# Minibinder variants against the major cold shock protein

The target is the bacterial major cold shock protein.

Target sequence: MTKYLSFVFYNACVIKKEEGVDVTGKVKWFNNEKGYGFIECDNLDDIFVHYSAIIKEGYKTLKEGSLVNFKLVETAKGLQALEVTDEVMTTA

Starting binder: MSPPVYLSKKSNRMFIANIFDIEREKGNGREISDEEIDKIVEIVEKNGMSADETLDFVLKIIRQ

Computed backbone of the complex, before any changes:
Amino acid sequence: MTKYLSFVFYNACVIKKEEGVDVTGKVKWFNNEKGYGFIECDNLDDIFVHYSAIIKEGYKTLKEGSLVNFKLVETAKGLQALEVTDEVMTTA
Amino acid sequence: MSPPVYLSKKSNRMFIANIFDIEREKGNGREISDEEIDKIVEIVEKNGMSADETLDFVLKIIRQ
Repeated sequence: MTKYLSFVFYNACVIKKEEGVDVTGKVKWFNNEKGYGFIECDNLDDIFVHYSAIIKEGYKTLKEGSLVNFKLVETAKGLQALEVTDEVMTTA
Repeated sequence: MSPPVYLSKKSNRMFIANIFDIEREKGNGREISDEEIDKIVEIVEKNGMSADETLDFVLKIIRQ
């Protein structure tokens, strides 16, 4: 039995809140008109992303092939990305 | 212009289920059974459909 500080995992049966950790992946496909697509990560099934989960000003789209950070969540339909940001690389 | 993207069978099933849910929240279509989703997945896989083609196909089914 796994213990969590907060149950998002939540009696809503979101399943694996620990999977809400920050993950980096690459945009596999994204439809700008409909606002959804997929992110691919090594050793994971493809991860569904809806535009409402994208954190950025203005036009909430993702560029195919770009790197993104997100919180990974497992749902009854599969993996989803939340809090998606596309500013992964920072030059110091 | 980007090349076509193809999803695995598992990803296609997740894709199709999510499209139906998103459209249902908009008031389009109705709840769809796992059996019907599986039939759509089979068609998509048999025809080697890309993600874009799959999206268009499912939206046409919903609009019928």

All structures and effects on binding described here are computed, not measured.

1. For P3→Q + V5→L + E23→A, with the starting design as template, the predicted outcome is a loss. Binder loop position 5 still rests on target K28 and W29, while positions 3 and 23 contribute little before or after. Binder L7 leaves K28, but contacts form elsewhere, so the cause is unclear. The template stays.

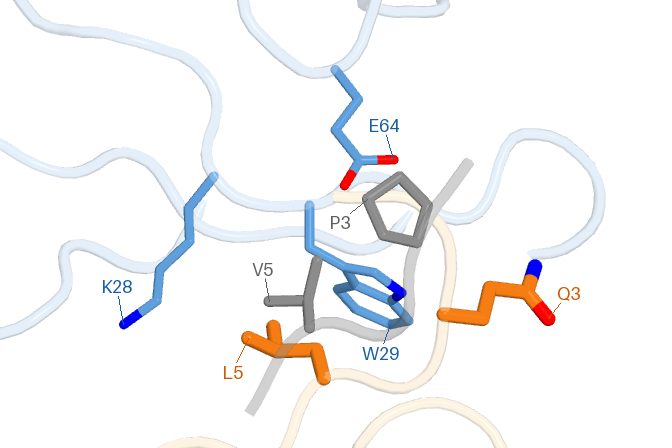
V5→L and P3→Q with target K28, W29 and E64; in the close-ups, old side chains are gray, new ones orange and target residues blue. Each close-up shows one of several predicted models, with close polar atoms joined by dashes; the text counts only contacts that most of the models share.

2. As a result of V5→E + F15→D, predicted affinity falls sharply. In the template, binder V5 lies against target W29, and F15, on helix 1, against W29, Y36 and F38. The variant has no reliable bound structure, plausibly because carboxylates are costly to bury against aromatic rings.

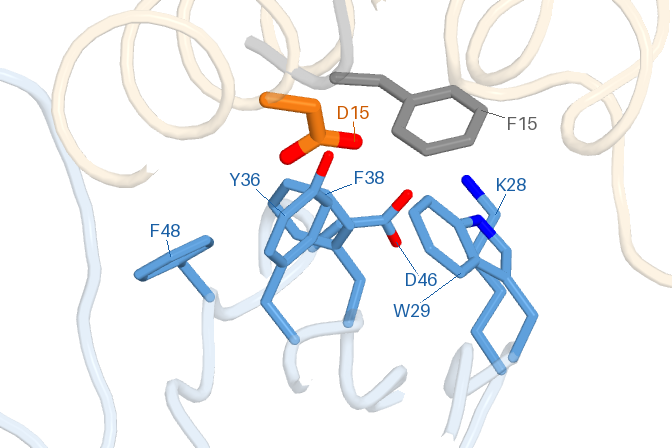
F15→D with target W29, Y36, F38 and nearby residues.

3. A17→P + I19→E + L55→F is likely a major setback for binding. The model cannot place this variant with confidence. Proline may disrupt helix 1 beside target K77, glutamate replaces a nonpolar contact with target Y36, and phenylalanine may crowd the spot where L55 of helix 3 meets target W29, N31, K34 and Y36.

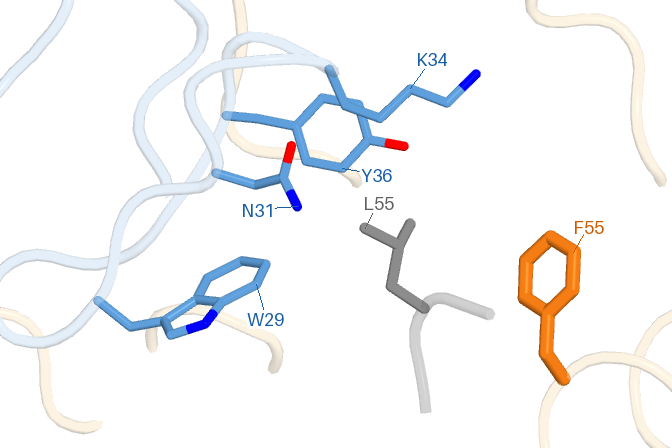
L55→F, laid onto the template's pose, with target W29, N31, K34 and Y36.

4. Taken together, S2→Y + M14→Y + N18→F is predicted to disfavor binding strongly. Binder M14 reaches target F38, F48, K77 and G78, whereas tyrosine keeps only K77. F18 retains target F48 and adds Q80, and Y2 finds no lasting partner. Two new rings on this face of helix 1 may be too bulky.

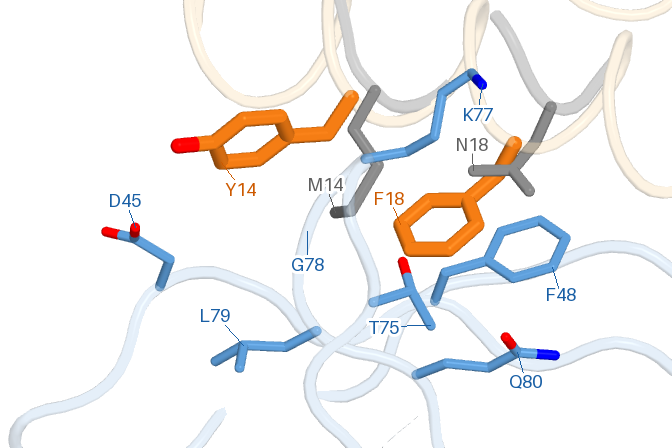
M14→Y and N18→F with target F48, K77, G78, Q80 and nearby residues.

5. The L7→I + R63→S variant is predicted to bind less tightly than the template. Binder position 7 keeps target F38 but loses K28, and binder L55 slips off target K34. New backbone hydrogen bonds and relief of the repulsion between binder R63 and K34 apparently fail to compensate. Isoleucine's branching may suit the loop poorly.

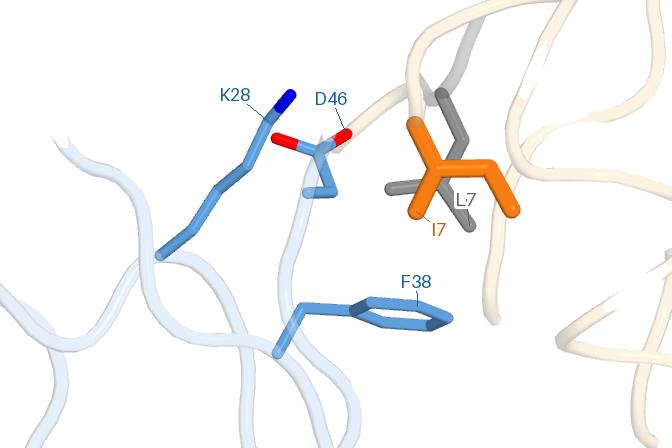
L7→I with target K28, F38 and D46.

6. The computed outcome for S2→H + L7→Q + I19→K is a heavy loss. No dependable complex emerges. Binder S2 only grazes target E64, so the likelier causes are the polar replacements for L7 and I19, which cover target F38 and Y36, respectively, in the template.

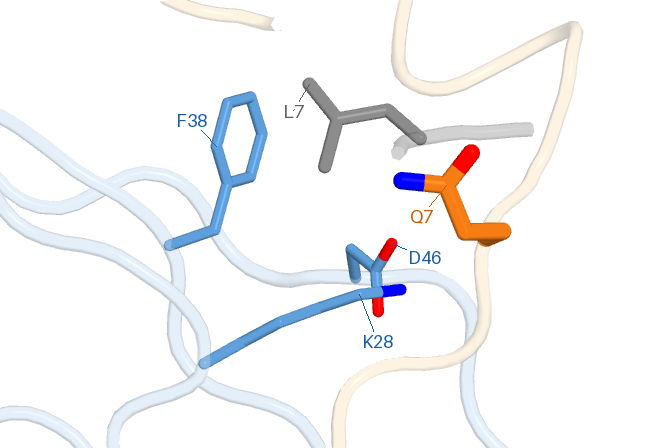
L7→Q, laid onto the template's pose, with target K28, F38 and D46.

7. With S2→F + D52→L, predicted affinity decreases. Binder position 2 remains marginal. D52, on helix 3, both lies against target W29 and hydrogen-bonds to it; leucine cannot make that bond and merely brushes the ring. Binder L55 also loses W29, suggesting that a polar partner helps seat this helix.

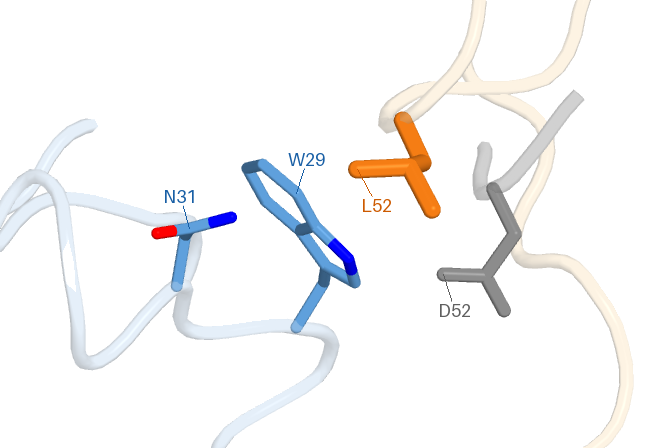
D52→L with target W29 and N31.

8. F15→L + D52→N is likely an improvement in binding, and the variant becomes the template. Binder L15 preserves the contacts with target W29, Y36 and F38, and binder S11 now reaches F38. N52 keeps the hydrogen bond to W29 and adds one to target N31, consistent with an amide's ability to donate as well as accept. Either mutation, or both, may account for the gain.

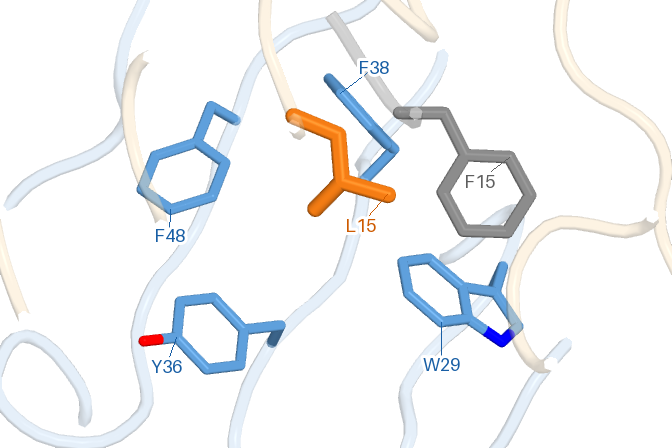
F15→L with target W29, Y36, F38 and F48.

9. As a set, A17→Y + D21→L + L55→I appears to disfavor binding in the model. Binder Y17 and I55 keep their predecessors' partners, but L21 gives up the salt bridge to target K77. Although binder D34 now pairs with that lysine, binder N52 loses its hydrogen bond to target W29 and binder I22 leaves target F48. These losses probably outweigh the new pairing.

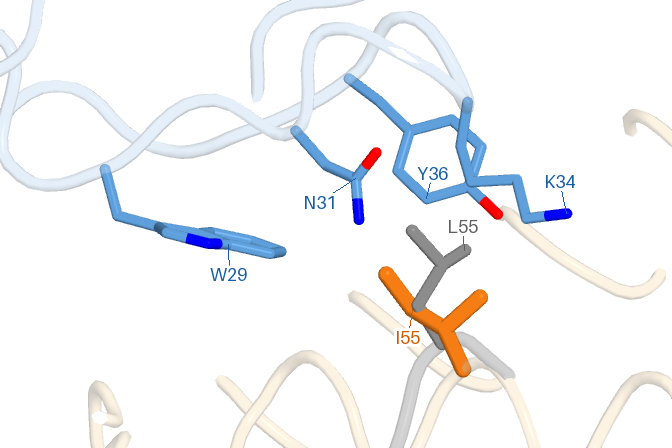
L55→I with target W29, N31, K34 and Y36.

10. The Y6→F + E25→D + A51→L variant is expected to bind far less tightly than the template. Binder positions 6 and 25 are peripheral. L51 still touches target W29, but binder L15 loses that ring, while binder L7 and S11 lose target K28 and F38, respectively. The larger side chain at 51 may wedge the partners apart.

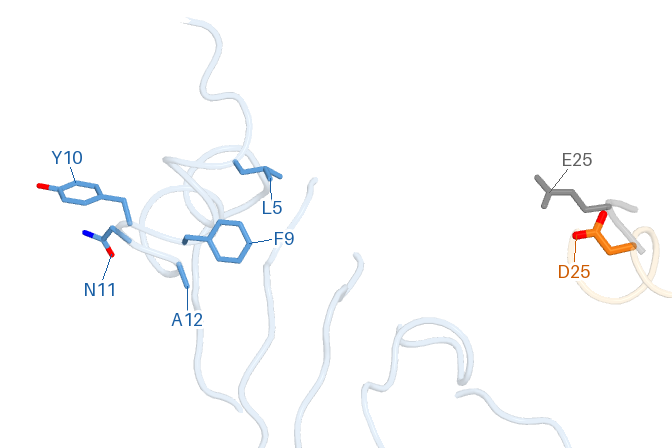
E25→D with target F9, Y10 and nearby residues.

11. For M14→A + E45→M, the predicted binding outcome is a wash, and the template is retained. Binder A14 keeps target F38 while giving up G78 and L79, so methionine's extra reach seems dispensable. Binder position 45, on helix 2, has no persistent contact in either form.

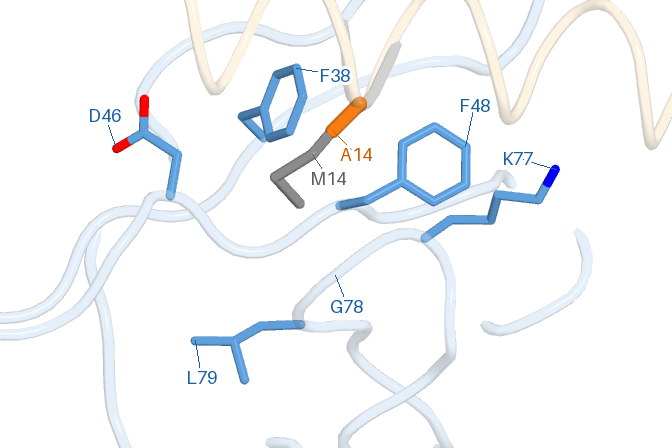
M14→A with target F38, G78, L79 and nearby residues.

12. Following L15→E + D21→N + L55→Y, predicted affinity drops steeply. The variant yields no trustworthy bound model. It puts a charge where binder L15 meets the target's aromatic rings, neutralizes the partner of target K77, and enlarges binder position 55. Any of these could contribute.

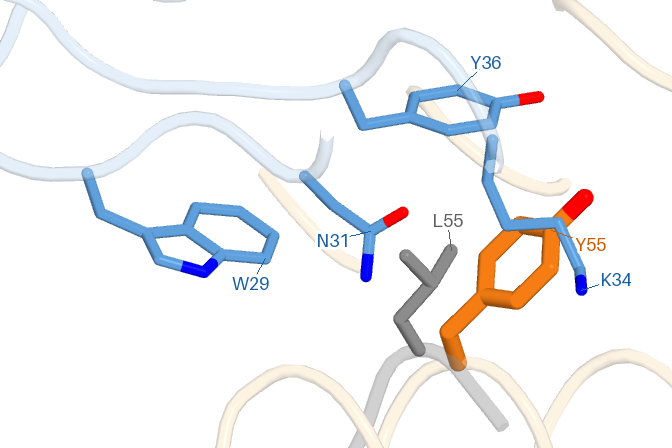
L55→Y, laid onto the template's pose, with target W29, N31, K34 and Y36.

13. M14→A + D21→E + R63→H is likely an improvement in binding, and all three mutations pass into the template. Binder A14 again keeps target F38, E21 maintains the salt bridge to target K77, and position 63 stays clear of the target. Since variant 11 suggests that A14 is neutral, glutamate's longer reach or the change at 63 may help, but the contacts do not explain the gain.

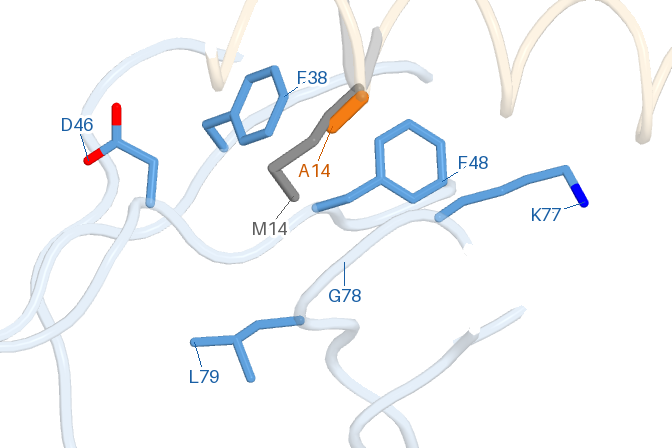
M14→A with target F38, K77, G78 and nearby residues.

14. In combination, L7→F + K10→Y + L15→G is computed to disfavor binding severely. The variant's placement is uncertain. Glycine removes the binder side chain that spans target W29, Y36 and F38, and may loosen helix 1. Tyrosine cannot reproduce binder K10's salt bridge to target D45, and F7 adds bulk beside target F38.

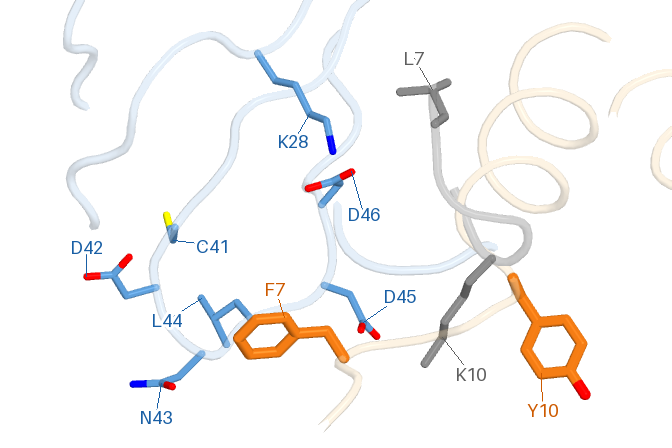
L7→F and K10→Y, laid onto the template's pose, with target K28, D45, D46 and nearby residues.

15. The V5→T + K10→E + A51→L variant is predicted to bind much less tightly than the template. Binder T5 and L51 still touch target W29, but E10 sets an acid beside target D45 in place of a salt bridge. Binder L15 loses W29 and Y36. Its separation from W29 echoes variant 10, which also carries A51→L, strengthening the suspicion of crowding.

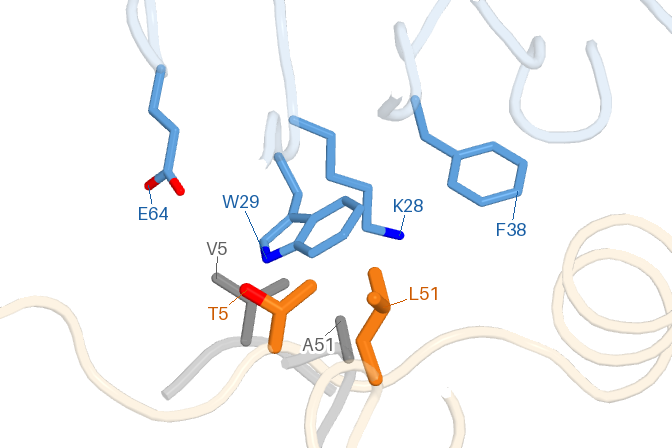
V5→T and A51→L with target K28, W29, F38 and E64.

16. The modelled binding outcome for A14→M + I40→L is essentially no change, so the template stands. Binder M14 regains target G78 and L79, while position 40, on helix 2, remains outside the interface. As in variant 11, these extra contacts seem to add little.

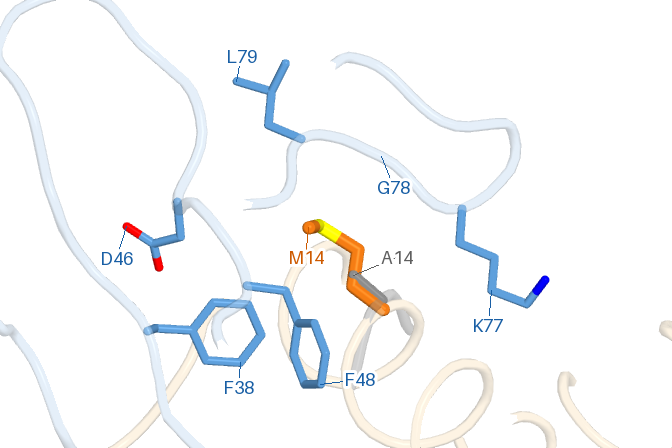
A14→M with target F38, G78, L79 and nearby residues.

17. As a result of L7→Y + E23→R + L55→V, predicted affinity decreases greatly. No convincing bound arrangement is found. Binder E23 only skims target Y36, so the leucines are the stronger suspects: tyrosine may overfill the space beside target F38, and valine may fall short of target W29 and Y36.

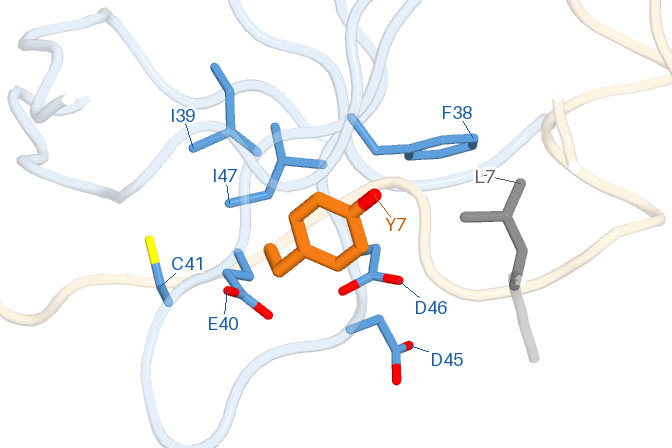
L7→Y, laid onto the template's pose, with target F38, D45, D46 and nearby residues.

The best design is variant 13, which carries M14→A + F15→L + D21→E + D52→N + R63→H relative to the start. It has a confidently modelled interface and is predicted to bind far better than the starting binder.

Final binder: MSPPVYLSKKSNRALIANIFEIEREKGNGREISDEEIDKIVEIVEKNGMSANETLDFVLKIIHQ

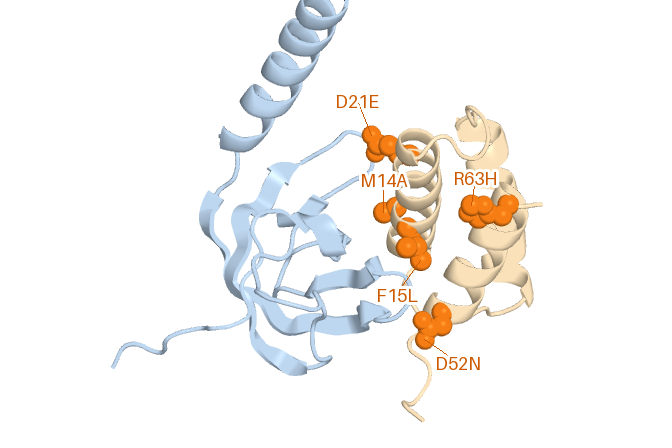
The final complex, with the target pale blue, the binder pale orange and side chains that differ from the start as orange spheres.

The predictions favor a binder that covers the target's aromatic strand residues, W29, Y36, F38 and F48, with aliphatic side chains. Leucines at binder positions 7, 15 and 55 and isoleucines at 19 and 22 carry this surface, with V5 and a small A51 beside W29. Position 14 accepts alanine or methionine.

Around this core, the predictions favor matched polar partners: binder N52 for target W29 and N31, S11 for target D46, K10 for target D45, and an acid at 21 for target K77.

They disfavor charge or glycine at binder position 15, charge at 19, replacement of L7 or L55, extra bulk at 51, and removal of the polar partners at 10, 21 and 52. Because every variant combines mutations, these preferences for individual positions remain inferences.